Mutations in a nanobody against a Methanomethylovorans Fic/DOC family protein

The target is a Fic/DOC family protein from Methanomethylovorans, possibly a single domain of it: MYIVTADNIKDIHDEVIANSGGSPGVLIIGTLEHISFECNRKQRAFVKAAVALHGVVTMHPFFDGNKRTGLAIAYVILRSHGYELQAEEEDIIDFLLQVACYKVDLKGVEEWFRKSTVRA

The starting nanobody, numbered sequentially like the target, is: QVQLVETGGGLVQTGGSLRLSCKASGRGFSKYAVGWFRQAPGKERDFVAKITSRKGSTTYADSVKGRFTISRDNASNMVYLLMNNLKPEDTAVYYCAAGLGSLFGPGSTSFWQYWGQGTQVTVSS

Modelled complex:
């Protein structure tokens, strides 16, 4: 079972910033701990990935890179459960913007993953 | 699920040209961005060029900008790297990769989902 930690999310964020730019830094460490705790309560891959993505994107634990980091941690979770994310970049970007604007709730994220992944 | 095979490598003199090909098989290739990377002996794998799936937007490493051209033909599941004005410093194994790596920055190899086995390019003085 893949275990999500605040340190794992932070490490992913560091990689995202290093490779794509933006300001580093955690705004709220407690938010990362909360997201990690909620992810680890879930057993199903799509629910776990949805908690991580929706949490990071909407609660903004970082100064910058929250959308990219939320996608990245969700991707790691999906891969660890034997799924590959398969969607066009424009559709992913639009989806992330909708989540950030509160137009997609947790169940909507789960549904999007179900439609946008294949077994690896 | 997606398999990538590179071809077109070889030995060429300084100033010469080669065209590398990346042939994909498997479902969903047309949805992914594709990148070319290279690895010289004893060095880390470096980004060379990428092309996005729908818009076909391209990005190049500074060291190859103006000399290399990436292009894509989704009808044939092919991506190409045309390399002009080759230099000894371009000697490396060249890999194509497909996936979501484009979204996380060109240097992020962790998020490129599929990789070919590579083709050797050797540029002689």
């Amino acid at each position: 079972m893949y275990i999500v930690t605040a340190d794992n999310i932070k490490d992913i964020h560091d990689e995202v910033i290093a490779n794509s730019g933006g300001s580093p830094g955690v705004l709220i460490i407690g938010t990362l701990e909360h997201i990690s705790f909620e992810c680890n309560r879930k057993q199903r891959a799509f629910v776990k990935a949805a908690v991580a993505l929706h949490g990071v994107v909407t609660m903004h634990p970082f100064f910058d890179g929250n959308k990219r980091t939320g996608l990245a941690i969700a991707y790691v979770i999906l891969r660890s459960h034997g799924y590959e994310l398969q969607a066009e970049e424009e559709d992913i970007i639009d989806f992330l913007l909708q989540v950030a604007c509160y137009k997609v709730d947790l169940k909507g994220v789960e549904e999007w993953f179900r439609k946008s992944t294949v077994r690896a | 699920q997606v398999q990538l095979v590179e071809t077109g490598g070889g030995l060429v003199q300084t100033g010469g040209s080669l065209r590398l090909s990346c042939k994909a098989s498997g479902r969903g290739f047309s949805k992914y961005a594709v990148g070319w990377f290279r690895q010289a002996p004893g060095k880390e794998r470096d980004f060379v060029a990428k092309i996005t799936s729908r818009k076909g937007s391209t990005t190049y490493a500074d060291s190859v900008k103006g000399r290399f051209t990436i292009s894509r033909d989704n009808a044939s599941n092919m991506v190409y790297l045309l390399m002009n004005n080759l230099k000894p410093e371009d000697t490396a194994v060249y890999y194509c990769a497909a996936g979501l790596g484009s979204l996380f920055g060109p240097g992020s190899t962790s998020f490129w989902q599929y990789w070919g086995q590579g083709t050797q390019v050797t540029v002689s003085s």

All structures and binding effects described here are computed predictions, not experimental observations.

Round 1 takes the starting nanobody as the reference. Were this binder to take on threonine 52 to isoleucine (CDR2) and phenylalanine 111 to isoleucine (CDR3), the predicted result would be a large loss of binding. Originally, Thr52 rests against target Glu89, and Phe111 against target Ala72 and Tyr75. The variant cannot be placed reliably, so the cause is uncertain, and both mutations are discarded.

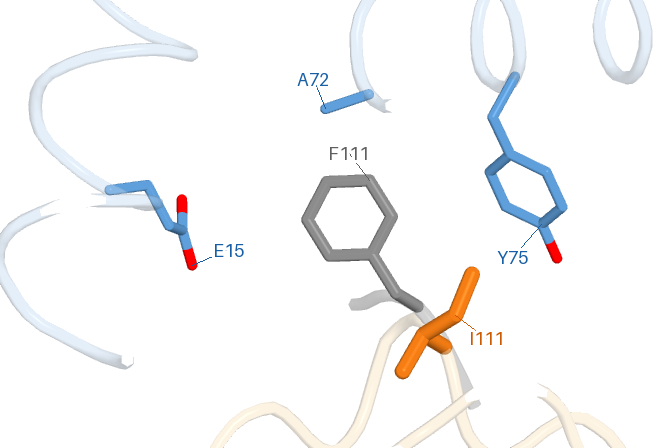
Phenylalanine 111 to isoleucine near target Glu15, Ala72 and Tyr75, with the old side chain gray, the new one orange and target residues blue. Only one of the repeated predictions is pictured each time, with dashes for its possible hydrogen bonds; the discussion ignores those that don't recur across predictions.

Round 2 combines threonine 52 to asparagine, lysine 55 to arginine, leucine 100 to methionine and serine 110 to tyrosine. Under these mutations, predicted affinity goes down. Asn52 shifts from target Glu89 to Glu90, Arg55 stays against Glu90, and Met100 keeps leucine's contacts while adding a backbone hydrogen bond to Glu89. However, Tyr110 loses serine's hydrogen bond to target Glu15, and binder Arg54 loses its salt bridge to Glu88. These polar losses may outweigh the gains, and the reference stands.

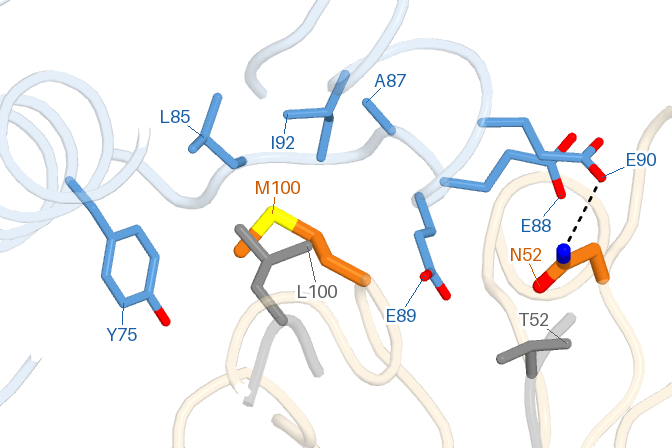
Leucine 100 to methionine and threonine 52 to asparagine, with target Tyr75, Leu85, Glu89, Glu90 and Ile92.

Round 3 alters CDR3. Summary for serine 102 to glycine, phenylalanine 104 to proline, glycine 107 to phenylalanine and tyrosine 114 to tryptophan: a large predicted setback. In the reference, Ser102 hydrogen-bonds to target Glu89, and Phe104 lies against target Arg68, Leu71 and Ala72. No dependable complex emerges, perhaps because moving glycine and adding proline reshapes the loop. Nothing is kept.

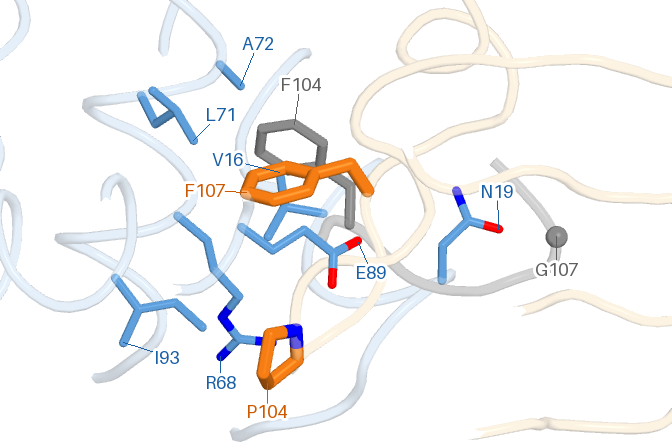
Phenylalanine 104 to proline and glycine 107 to phenylalanine, laid onto the reference pose near target Asn19, Arg68, Leu71 and Ala72.

In round 4, where glutamine 113 to arginine is made in CDR3, predicted affinity climbs. Glutamine touches target Tyr75 and hydrogen-bonds to Glu84 and the Leu85 backbone. Arginine instead forms a salt bridge with Glu84, which apparently outweighs both the lost contacts and its closeness to the target's positively charged Arg79. This variant becomes the reference.

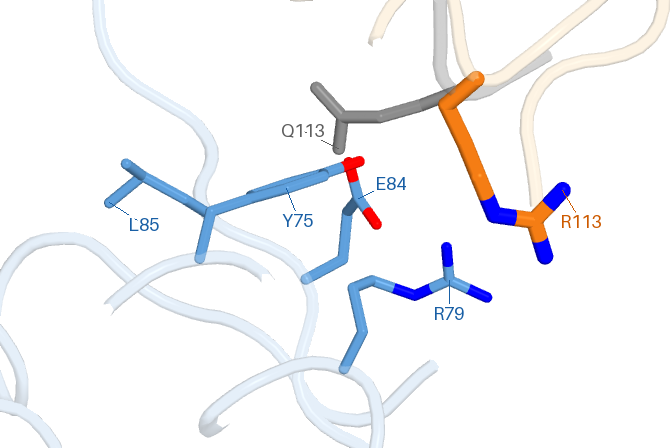
Glutamine 113 to arginine, with target Tyr75, Arg79, Glu84 and Leu85.

Were the binder to take on arginine 54 to lysine and phenylalanine 104 to isoleucine in round 5, the predicted result would be improved binding. Lys54 keeps the salt bridge to target Asp91 and trades the one to Glu88 for a backbone hydrogen bond. Ile104 stays against target Leu71 and Ala72 but leaves Arg68. Binder Lys50 gains a salt bridge to target Glu89, and binder Thr52 a hydrogen bond to Glu90, suggesting that CDR2 sits better on this acidic stretch. Neither mutation can be credited alone, and both enter the reference.

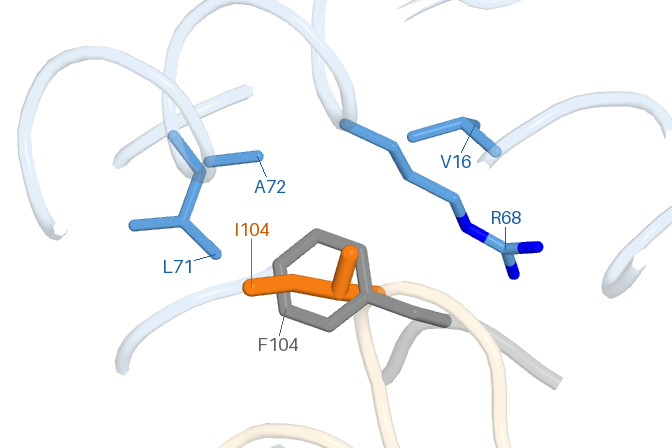
Phenylalanine 104 to isoleucine, with target Val16, Arg68, Leu71 and Ala72.

Round 6 introduces leucine 100 to proline, glycine 107 to threonine, phenylalanine 111 to tryptophan and tyrosine 114 to tryptophan. Under these mutations, predicted affinity goes up. Trp111 keeps phenylalanine's contacts with target Ala72 and Tyr75, reaches Val76 and hydrogen-bonds to Glu15, which its ring NH makes possible. Thr107 hydrogen-bonds to target Asn19, which glycine only grazes. Pro100 retains target Tyr75 and Leu85, and position 114 remains peripheral. The new contacts plausibly offset hydrogen bonds lost at binder Arg27, Tyr32 and Ser102, and all four mutations are carried forward.

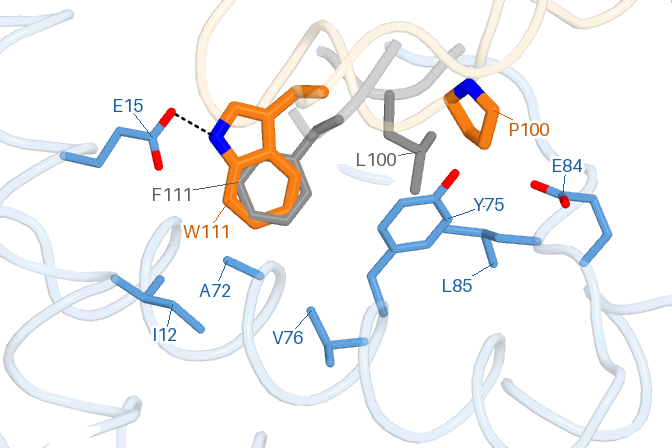
Phenylalanine 111 to tryptophan and leucine 100 to proline, with target Glu15, Ala72, Tyr75, Val76 and Leu85.

Summary for round 7, serine 30 to glutamine (CDR1) and serine 110 to threonine: a neutral change in predicted binding. Position 30 only brushes target Glu88 either way. Thr110 gives up the hydrogen bond to target Glu15, perhaps cheaply because binder Ser108 and Trp111 also engage that carboxylate. The reference is unchanged.

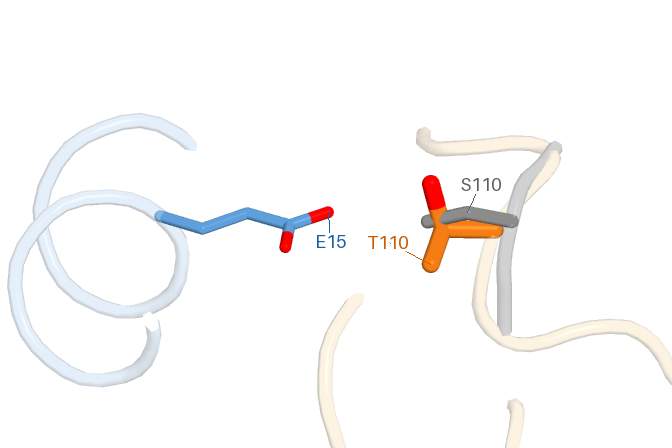
Serine 110 to threonine beside target Glu15.

In round 8, where tyrosine 32 to serine and isoleucine 104 to glutamine are made, predicted affinity falls sharply. Ser32 loses tyrosine's hydrogen bond to the target Leu85 backbone and its contact with Gln86. Polar Gln104 leaves target Leu71, Ala72 and Tyr75 for Ser20, and the whole binder shifts. Either residue may have been an anchor, and the pair is rejected.

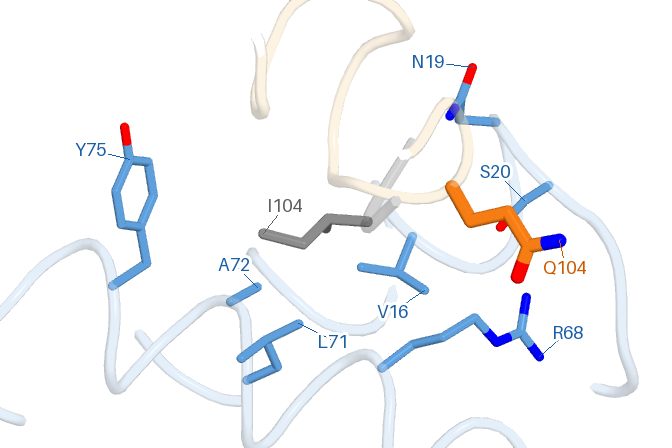
Isoleucine 104 to glutamine, with target Ser20, Leu71, Ala72 and Tyr75.

Were the binder to take on proline 100 to glutamate and glycine 105 to serine in round 9, the predicted result would be weaker binding. Ser105 makes fuller contact with target Asn19, but binder Tyr32 loses its bond to target Leu85. Glu100 keeps proline's neighbors, target Tyr75 and Leu85, where a charge probably suits the largely nonpolar surroundings poorly. Neither is retained.

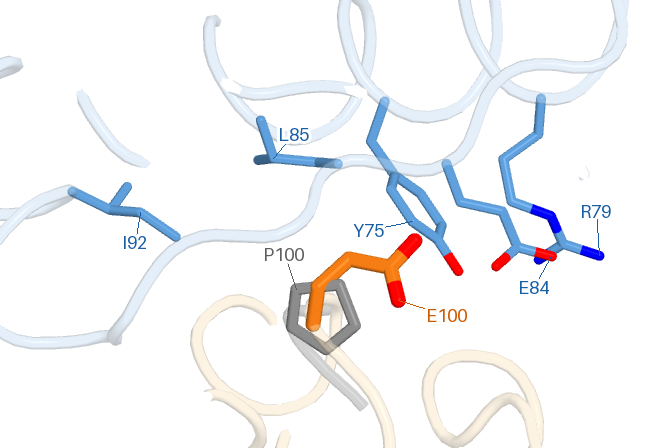
Proline 100 to glutamate, with target Tyr75, Glu84, Leu85 and Ile92.

Under isoleucine 104 to leucine and serine 108 to asparagine, in round 10, predicted affinity goes down. Leu104 keeps target Leu71 and Ala72 but exchanges Tyr75 for Arg68. Asn108 preserves the hydrogen bond to target Glu15 and adds contact with Asn19, while binder Trp111 loses its own bond to Glu15. Even conservative changes seem able to unsettle this loop, and the reference stays.

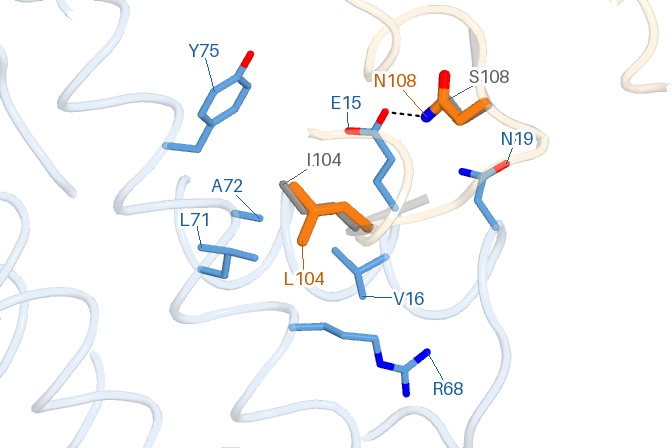
Isoleucine 104 to leucine and serine 108 to asparagine, with target Glu15, Asn19, Arg68, Leu71, Ala72 and Tyr75.

Summary for round 11, serine 53 to valine, proline 100 to leucine, glycine 105 to asparagine and tryptophan 111 to asparagine: a large predicted setback. Val53 lacks the hydroxyl for serine's hydrogen bond to target Glu88, and Asn111 holds none of tryptophan's contacts. Leu100 adds target Ile92 and Asn105 meets target Glu15 and Asn19, apparently without compensating. The missing aromatic ring is a likely contributor, and the set is dropped.

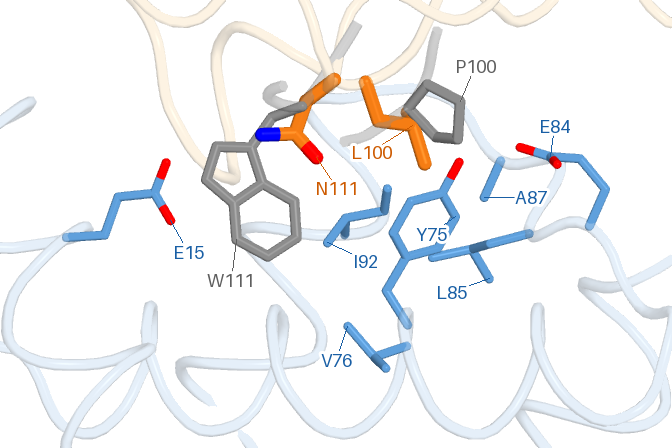
Proline 100 to leucine and tryptophan 111 to asparagine, with target Glu15, Tyr75, Val76, Leu85 and Ile92.

In round 12, where lysine 54 to arginine and proline 100 to leucine are made, predicted affinity is preserved. Arg54 keeps the salt bridge to target Asp91 and regains one to Glu88, although binder Ser53 loses its hydrogen bond there. Leu100 touches the same target residues as proline. Either positive side chain seems to suit position 54, and the reference is kept.

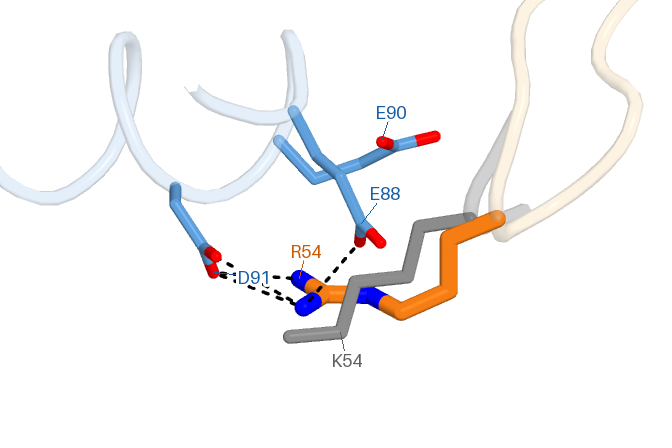
Lysine 54 to arginine, with target Glu88, Glu90 and Asp91.

Were the binder to take on proline 100 to leucine alone in round 13, the predicted result would be essentially unchanged binding. Both residues lie against target Tyr75 and Leu85. Binder Ser102 regains its hydrogen bond to target Glu89, while binder Ile104 loses target Tyr75. Proline remains, though this result suggests that the gain in round 6 comes mainly from the other mutations.

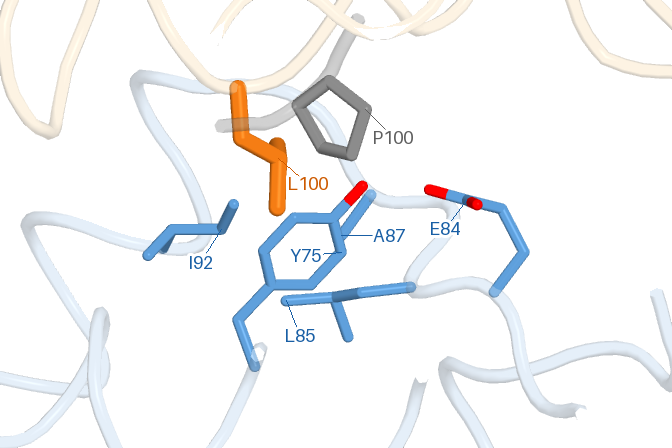
Proline 100 to leucine, with target Tyr75, Leu85 and Ile92.

Round 14 combines glycine 28 to threonine, proline 100 to leucine, proline 106 to glutamate and arginine 113 to glycine. Under these mutations, predicted affinity drops steeply. Positions 28 and 106 stay marginal, and Leu100 is neutral alone. Gly113 forfeits the salt bridge to target Glu84, a likely cause, and binder Lys31 and Tyr32 lose contacts along target Leu85 to Ala87. None is adopted.

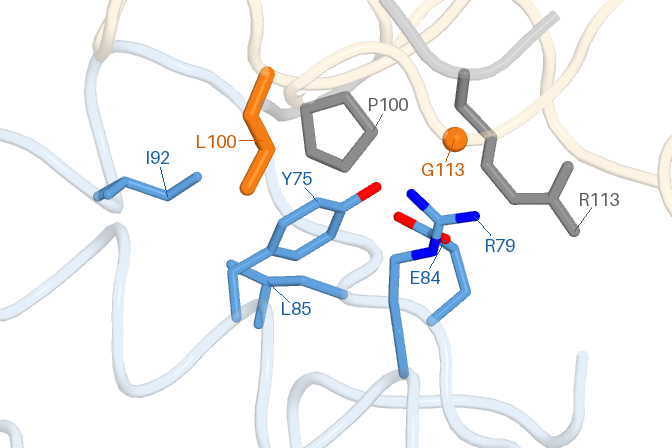
Proline 100 to leucine and arginine 113 to glycine, with target Tyr75, Arg79, Glu84 and Leu85.

Summary for round 15, lysine 31 to tyrosine, serine 102 to lysine, isoleucine 104 to tryptophan and threonine 107 to glutamine: a large predicted setback. In the reference, Lys31 lies along target Gln86 to Glu88, Ile104 meets the helix around target Ala72, and Thr107 bonds to target Asn19. Larger side chains may crowd these sites, but without a credible model of the complex this is conjecture. The reference holds.

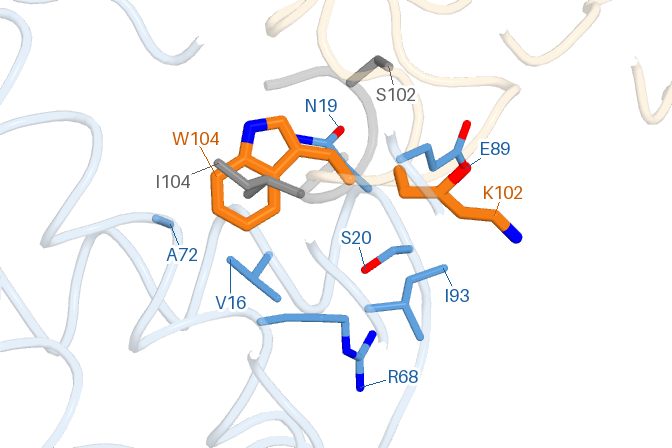
Isoleucine 104 to tryptophan and serine 102 to lysine, with target Asn19, Arg68, Ala72 and Glu89.

In round 16, where arginine 113 to aspartate is made, predicted affinity slips. Aspartate forms a salt bridge with target Arg79 and a hydrogen bond to Tyr75, but gives up Glu84, and binder Ser53 loses its bond to target Glu88. Pairing with Glu84 appears more valuable than pairing with Arg79, consistent with round 4, so arginine stays.

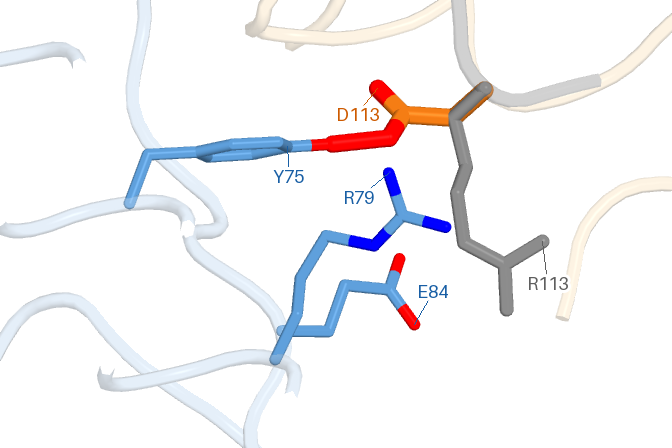
Arginine 113 to aspartate, with target Tyr75, Arg79 and Glu84.

Were the binder to take on lysine 31 to isoleucine, tyrosine 32 to valine, proline 100 to threonine and glycine 101 to arginine in round 17, the predicted result would be much weaker binding. The original residues at 31, 32 and 100 line target Tyr75 and Leu85 to Glu88, while Gly101 only skims Tyr75. The variant's placement is too uncertain to identify a cause, and it is discarded.

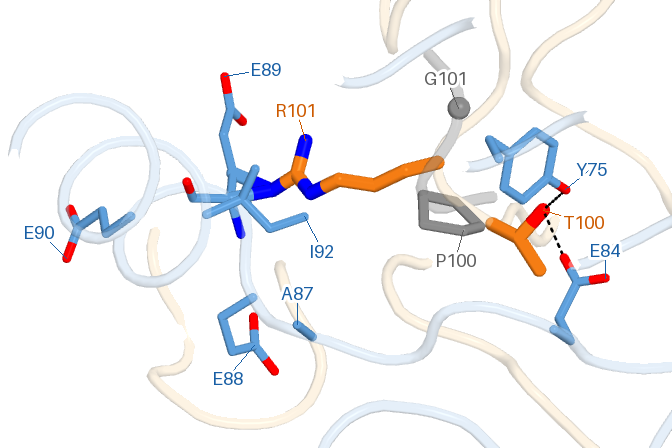
Glycine 101 to arginine and proline 100 to threonine, with target Tyr75, Ala87, Glu88, Glu89 and Ile92.

The best design carries the mutations from rounds 4, 5 and 6, has a confidently modelled interface and is predicted to bind far better than the start: QVQLVETGGGLVQTGGSLRLSCKASGRGFSKYAVGWFRQAPGKERDFVAKITSKKGSTTYADSVKGRFTISRDNASNMVYLLMNNLKPEDTAVYYCAAGPGSLIGPTSTSWWRWWGQGTQVTVSS

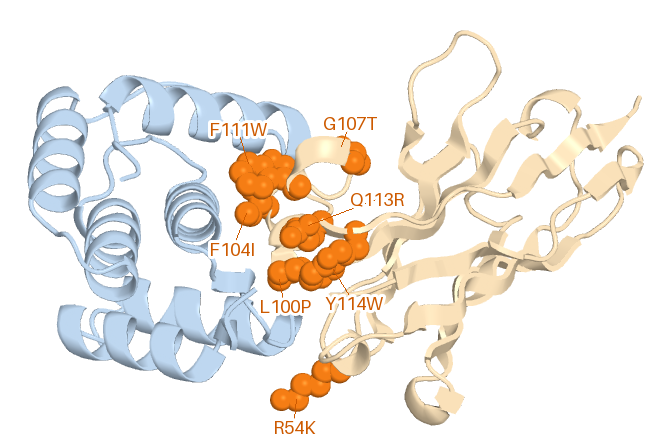
The final complex, with the target pale blue, the binder pale orange and side chains that differ from the start as orange spheres.

Against this target, the predictions favor a nonpolar CDR3 core with polar partners around it. Binder Pro100 (or leucine), Leu103, Ile104 and Trp111 cover the surface formed by target Leu71, Ala72, Tyr75, Val76, Leu85, Ile92 and Ile93. Binder Thr107, Ser108, Ser110 and Trp111 supply hydrogen bonds to target Glu15 and Asn19, while binder Lys31 and Tyr32 follow target Leu85 to Glu88. The acidic stretch from target Glu88 to Asp91 suits positive and hydroxyl-bearing CDR2 residues, notably Lys50, Thr52, Ser53 and either lysine or arginine at 54. The clearest single preference is arginine at binder position 113, facing target Glu84.

The predictions disfavor aspartate at 113. Less certainly, because these changes come only in combinations, they argue against removing the aromatic rings at 32 and 111, placing a charge at 100, or putting a polar or very bulky side chain at 104.